Mutating a minibinder against a CGNR zinc finger protein

Target, a CGNR zinc finger domain-containing protein from Streptosporangiaceae: MNELTVDRAHGRQVTPPATGPDRWTAIQEALAAAGLPRSDSLSPADADRLAGVAARLRPAFGAEARTEPVIEGLNQLLVRHGAVPNLHGHPDRSPVLAFHRADARLVDAWTADAATALAMVIGVGQGERLRSCEAANCERAFFDTTRNASRRFCGLSCQNRAKASAYRLRRAARTD

Starting binder, 63 residues: MKSPFSKLFDEALESGNDDSILLELAALAYFMYQIKSGGEFSEEDEPIYEIGKRAYERRFKDF

Structure prediction before any mutation:
Amino acid sequence: MNELTVDRAHGRQVTPPATGPDRWTAIQEALAAAGLPRSDSLSPADADRLAGVAARLRPAFGAEARTEPVIEGLNQLLVRHGAVPNLHGHPDRSPVLAFHRADARLVDAWTADAATALAMVIGVGQGERLRSCEAANCERAFFDTTRNASRRFCGLSCQNRAKASAYRLRRAARTD
Amino acid sequence: MKSPFSKLFDEALESGNDDSILLELAALAYFMYQIKSGGEFSEEDEPIYEIGKRAYERRFKDF
């Protein structure tokens, strides 16, 4: 979602992938970076659909989260992608709770589970942990796991840039 | 107002309890978000990222 929807990251403008093959590549590279096998069922058309889903999920992160349009948008995604509680099981292992039908295709399964999980975070009163980076020229979303929900930046690089920018602004104000 | 569920969520985060369904689902959502974003892995994300990766594997490894 950050790679597919964010125009700026880490203090510079980033052009998101514009086509299904480029979007497909970005997703496969993210899987590889996480040490996961590439998805054999993902197509470039599916990557285009996931970009649209990412744009619809992005408003759940940041200061405008939990507003009526954001909640309505999440509910529309749940309905559109067939989100239902479903126990995914195998005789040889414990079942796992998911939120997609057993016959769901990849994009619907990802969207249903992602949208349900975000709705759960908001619904249990933890929506303030769904945050947008506060550094200049960074639009990355992140999940704040700190004890006091006090994390403002997506990482140390952005935190250091914000400190440097604040210092320069204070110096400029003193010379005026 | 903190609900009983919000308090349980906070307790799972503080203890690192990866058996909490609430924490597991939140970690799953974030992990899937990172995958779609090609996200850079920060050290601050590491404990919940691993919970989310495991949650993803349990649900999506056959896709």
């Amino acid at each position: 979602m950050n790679e597919l929807t964010v125009d700026r990251a880490h203090g510079r403008q980033v052009t998101p992938p514009a086509t299904g093959p480029d979007r497909w590549t970005a997703i496969q590279e993210a899987l590889a970076a996480a040490g996961l096998p590439r998805s054999d069922s993902l197509s470039p058309a599916d990557a285009d659909r996931l970009a649209g889903v990412a744009a619809r999920l992005r408003p759940a992160f940041g200061a405008e989260a939990r507003t009526e349009p954001v909640i309505e948008g999440l509910n529309q995604l749940l309905v559109r992608h067939g989100a239902v509680p479903n126990l995914h099981g195998h005789p040889d292992r414990s079942p796992v709770l998911a939120f997609h039908r057993a016959d769901a295709r990849l994009v619907d399964a990802w969207t249903a589970d992602a949208a349900t999980a975000l709705a759960m975070v908001i619904g249990v009163g933890q929506g303030e942990r769904l945050r947008s980076c506060e550094a200049a020229n960074c639009e990355r979303a992140f999940f704040d796991t700190t004890r006091n929900a006090s994390r403002r930046f997506c990482g140390l690089s952005c935190q250091n840039r914000a400190k440097a920018s604040a210092y320069r602004l204070r110096r400029a104000a003193r010379t005026d | 107002m903190k609900s009983p569920f919000s308090k349980l969520f906070d307790e799972a985060l503080e203890s690192g309890n990866d058996d909490s369904i609430l924490l597991e689902l939140a970690a799953l959502a974030y992990f899937m978000y990172q995958i779609k974003s090609g996200g850079e892995f920060s050290e601050e994300d590491e404990p919940i990222y691993e919970i989310g990766k495991r949650a993803y594997e349990r649900r999506f490894k056959d896709f």

The target site combines nonpolar helix surfaces around Leu50, Trp110 and Met120, a strand carrying Phe142 and Phe143, and polar side chains including Gln126, Arg129 and Arg151. The binder approaches with three helices and their loops. All structures and binding effects here are computed, not measured. Each variant is compared with the parent, the best design so far.

1. Does Y30L/I35E improve complementarity with the target? Prediction: No, binding worsens. In the parent, binder Tyr30 rests against target Phe142 and Phe143, and binder Ile35 against target Ala30, Leu31 and Trp110. The variant has no reliable pose. Losing an aromatic ring or placing charge in a nonpolar patch could each be responsible.

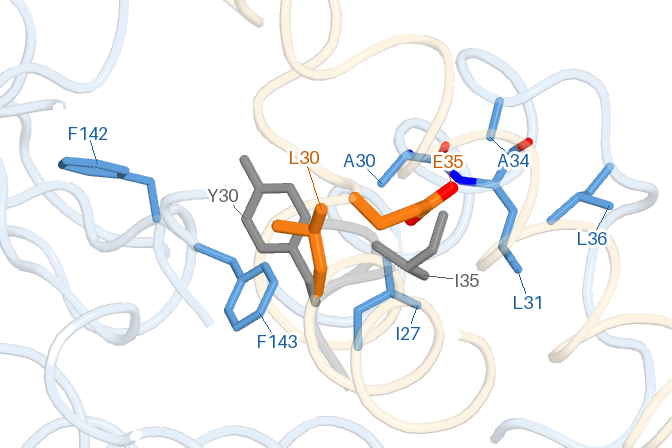
Y30L/I35E overlaid on the parent's pose near target Leu31, Phe142 and Phe143, with old side chains gray, new ones orange and target residues blue. Each close-up shows one of several predicted models, with close polar atoms joined by dashes; some don't hold up in repeat predictions, and the text doesn't count them.

2. Does E44F undermine what the parent does well? Prediction: No, it builds on it, and binding improves. Binder loop residue Glu44 touches only target Arg151. Phenylalanine keeps that contact and reaches target Gly155, Leu156 and Gln159, probably covering surface that suits a ring better than a carboxylate. This variant becomes the parent.

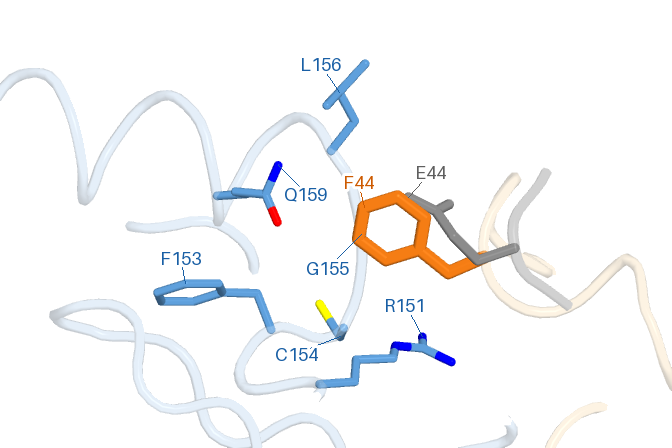
E44F beside target Arg151, Gly155, Leu156 and Gln159.

3. Does K36F improve binding? Prediction: Yes, greatly. Binder Lys36, in helix 2, lies against target Leu50 and Trp110. Phenylalanine adds target Val53, Leu57, Thr111 and Ala114. This largely nonpolar pocket probably favors the ring because it spares the cost of burying a charge. The mutation carries forward.

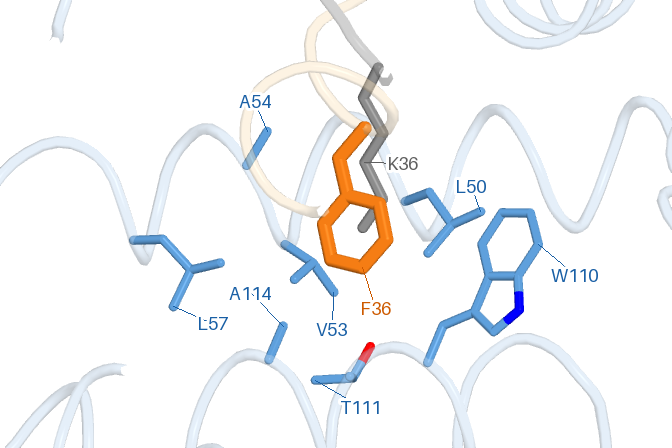
K36F among target Leu50, Val53, Leu57 and Trp110.

4. How does binding shift, if at all, with F36M/E57D? Prediction: It shifts upward. Binder Met36 retains only target Leu50 and Trp110, while binder Asp57, in helix 3, just grazes target Leu36, which the glutamate lay against. Binder Ser6 regains a backbone hydrogen bond with target Val124. Flexible, uncharged methionine may fit more comfortably, but the thinner contacts do not explain the gain, and neither mutation is tested alone. Both enter the parent.

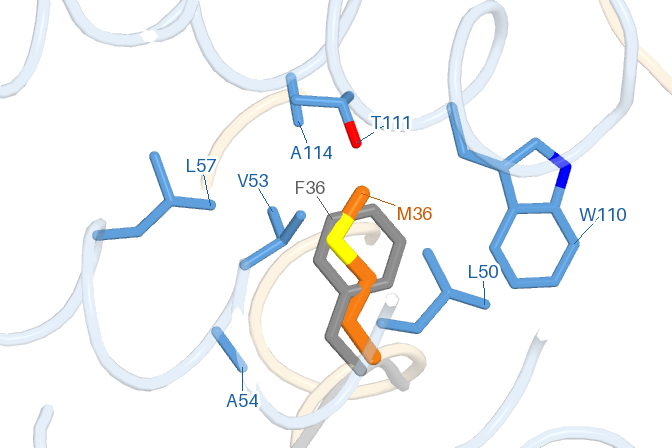
F36M among target Leu50, Val53, Leu57 and Trp110.

5. Is G16S an improvement over the parent? Prediction: No, binding is on par. Neither glycine nor serine at this binder loop position makes lasting contact with the target. The parent keeps glycine.

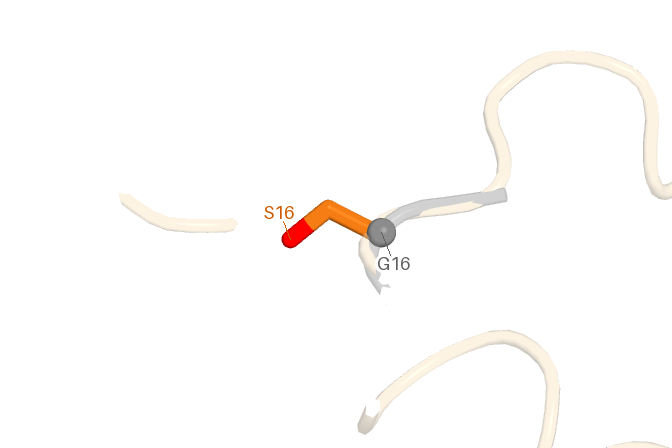
G16S, with no target residue close enough to draw.

6. Does L25Y/F63H make a better match to the target? Prediction: No, binding worsens. In helix 2, binder Tyr25 keeps the leucine's contacts with target Phe99 and Met120 but loses Ala117. At the binder's C-terminus, His63 hydrogen-bonds to the target Ala104 backbone and keeps Ala109, but gives up Arg105 and Leu106. Poorer nonpolar packing at either position could explain the decline.

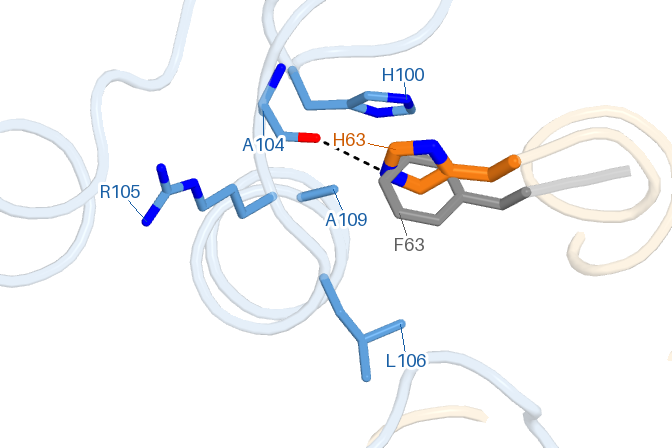
F63H near target Ala104, Arg105, Leu106 and Ala109.

7. Does A12L/G16S undermine the parent's binding? Prediction: Yes, severely. Neither binder position touches the target steadily, before or after. Because G16S alone is neutral, suspicion falls on Leu12 in helix 1, whose bulk may disturb the binder's own packing. Elsewhere, binder Leu25 loses target Ala117, and binder Pro47 loses target Thr145.

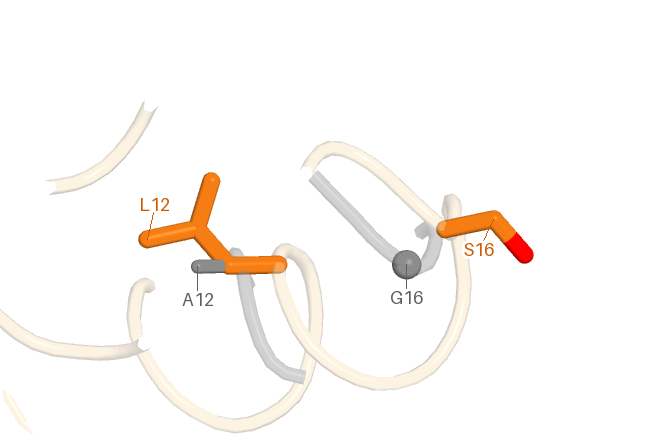
A12L/G16S, with no target residue within drawing range.

8. Does S15E improve binding? Prediction: No, it is roughly neutral. This helix 1 position of the binder stays clear of the target as serine or glutamate, so the added charge has no partner there. Serine stays.

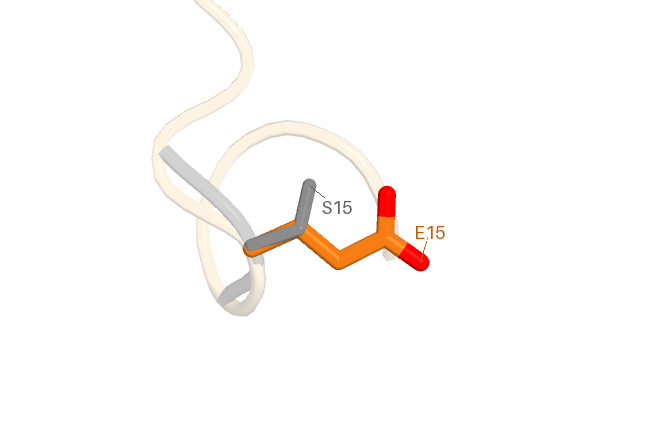
S15E, with no target residue near enough to show.

9. Which way, if any, does N17G move binding? Prediction: Downward. Neither residue at this binder loop position engages the target. Binder Pro47 loses target Thr145 and binder Arg59 loses target Ala98. Glycine may loosen the loop, though the contacts offer no direct explanation.

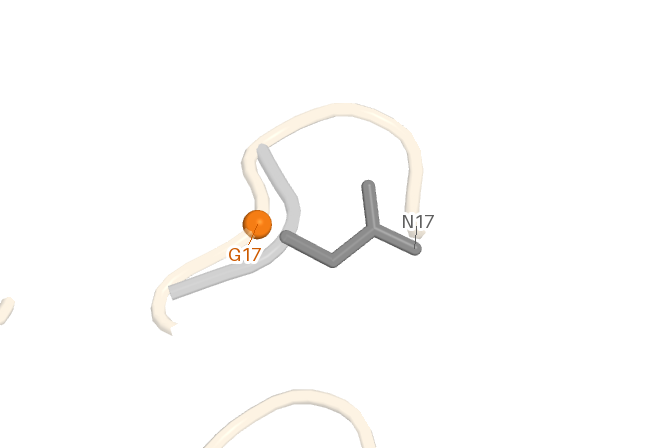
N17G, with no target residue close enough to draw.

10. Is Y33D an improvement over the parent? Prediction: No, binding takes a large step backward. Binder Tyr33, in helix 2, hydrogen-bonds to target Thr5 and nestles among target Ala54, Leu57, Arg58, Phe61 and Ala141. Aspartate reaches only Phe61, probably leaving the pocket underfilled and a charge in mostly nonpolar surroundings.

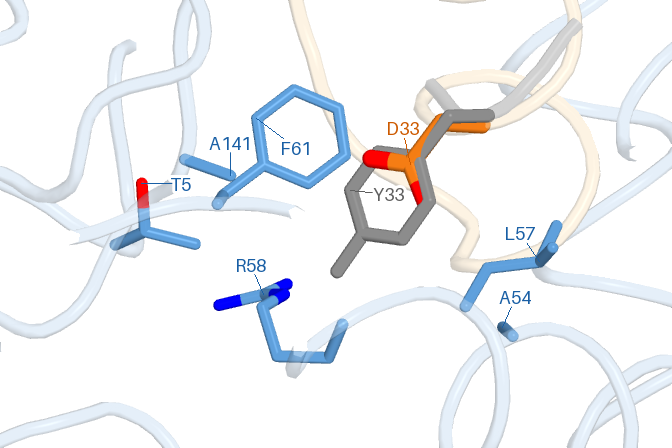
Y33D among target Thr5, Leu57, Arg58, Phe61 and Ala141.

11. Does E43P improve complementarity at the interface? Prediction: No, binding worsens. Binder Glu43 only brushes target Leu156, and proline makes no lasting contact. So small a loss explains little; proline may instead constrain the loop that presents binder Phe44 and Asp45.

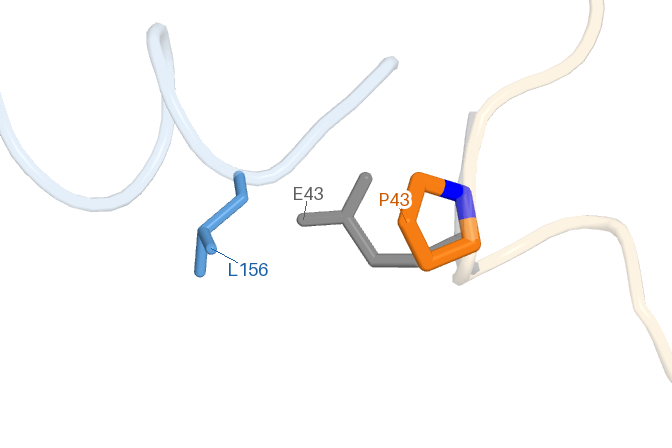
E43P near target Leu156.

12. Does F63Y undercut the parent's binding? Prediction: No, it keeps pace. Binder Tyr63 preserves the phenylalanine's contacts with target Arg105, Leu106 and Ala109 and hydrogen-bonds to the target Ala104 backbone. Histidine makes that bond too, so preserved packing seems more relevant than the extra bond. The parent keeps phenylalanine.

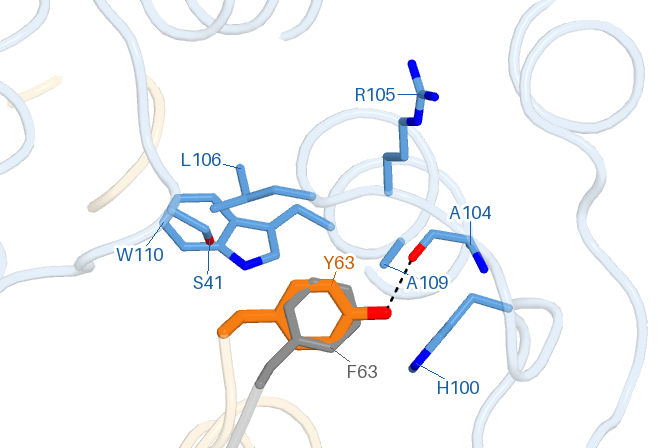
F63Y near target Ala104, Arg105, Leu106 and Ala109.

13. Does F9H improve binding? Prediction: No, it makes binding far worse. Binder Phe9, in helix 1, lies against target Gln126 and Phe143. Histidine exchanges these for a hydrogen bond to the target Thr145 backbone, and binder Ser6 loses its backbone-mediated bonds with target Val124 and Gln126. The nonpolar ring appears to hold this helix in position.

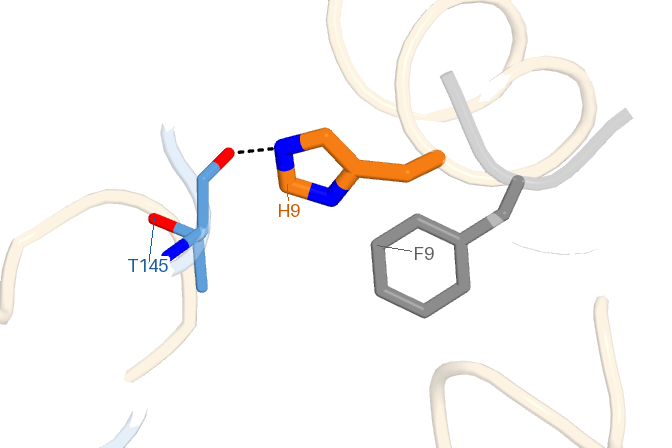
F9H near target Thr145, with the old binder overlaid on the new pose.

14. How does binding respond, if at all, to D45E? Prediction: It shifts downward. Binder loop residue Asp45 forms a salt bridge with target Arg151. Glutamate loses it and only skims target Phe142, Phe143 and Cys154. The charge is unchanged, so the extra length probably misplaces the carboxylate.

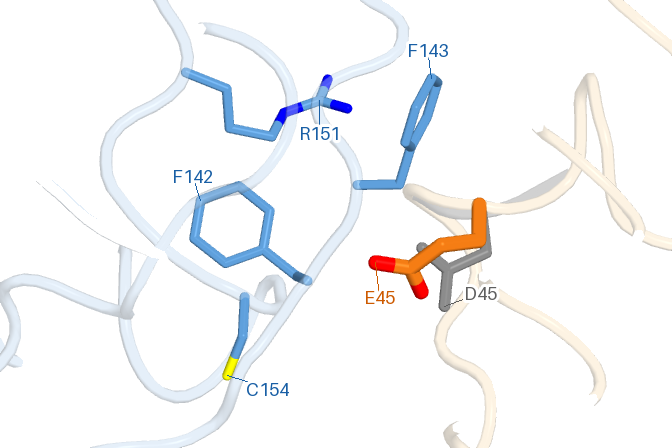
D45E near target Phe142, Phe143, Arg151 and Cys154.

15. Does E14A/S42D outdo the parent? Prediction: No, binding is on par. Binder Ala14, in helix 1, loses the glutamate's salt bridge with target Arg147. Binder loop residue Asp42 trades the serine's hydrogen bond to the target Cys154 backbone for contact with target Gly155. These polar links may be dispensable, or the effects may cancel. Neither mutation is kept.

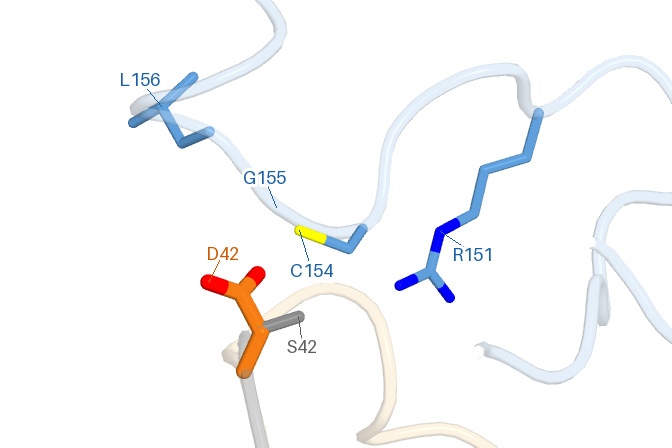
S42D near target Arg151, Cys154, Gly155 and Leu156.

16. Does Y49M improve the fit to the target? Prediction: No, binding is essentially unchanged. Binder Tyr49, in helix 3, touches target Ala34 and hydrogen-bonds to its backbone. Methionine scarcely reaches it, but binder Phe41 now contacts Ala34 and may compensate. Tyrosine stays.

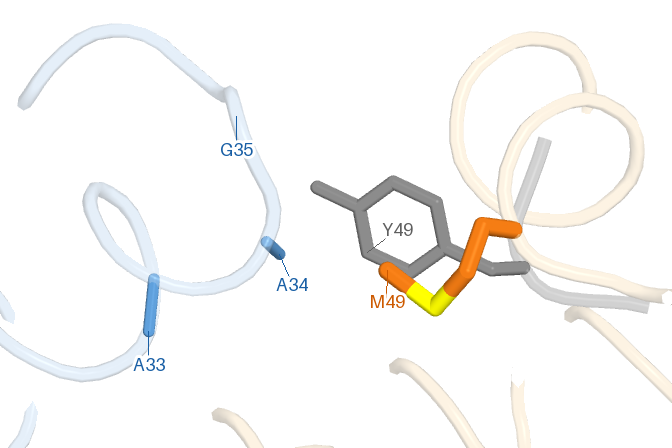
Y49M near target Ala33, Ala34 and Gly35.

The best design overall comes from variant 4 and carries K36M/E44F/E57D. It has a confidently modelled interface and is predicted to bind far better than the starting binder.

Final binder: MKSPFSKLFDEALESGNDDSILLELAALAYFMYQIMSGGEFSEFDEPIYEIGKRAYDRRFKDF

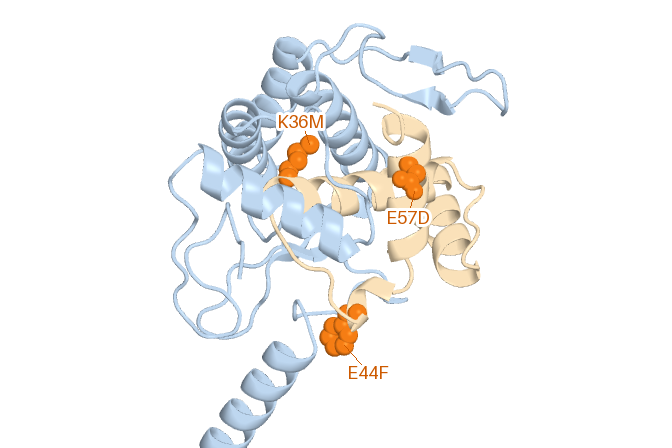
The final complex, with the target pale blue, the binder pale orange and side chains that differ from the start as orange spheres.

For this target, the predictions favor large nonpolar or aromatic binder side chains: Phe9 against target Phe143, Tyr33 in the pocket by target Phe61, and Phe44 across target Arg151 and Leu156. Binder position 36 favors phenylalanine over lysine beside target Leu50 and Trp110, and the best design pairs methionine there with Asp57. Binder position 45 favors the short aspartate for target Arg151, while 63 accepts phenylalanine or tyrosine. Binder Leu25, Tyr30 and Ile35 are worth retaining, though each is tested only alongside another mutation.

The predictions argue against charged or more polar replacements in the nonpolar patches, and against trading packing for a hydrogen bond. They also disfavor some changes with little or no target contact: leucine at binder position 12, glycine at 17 and proline at 43.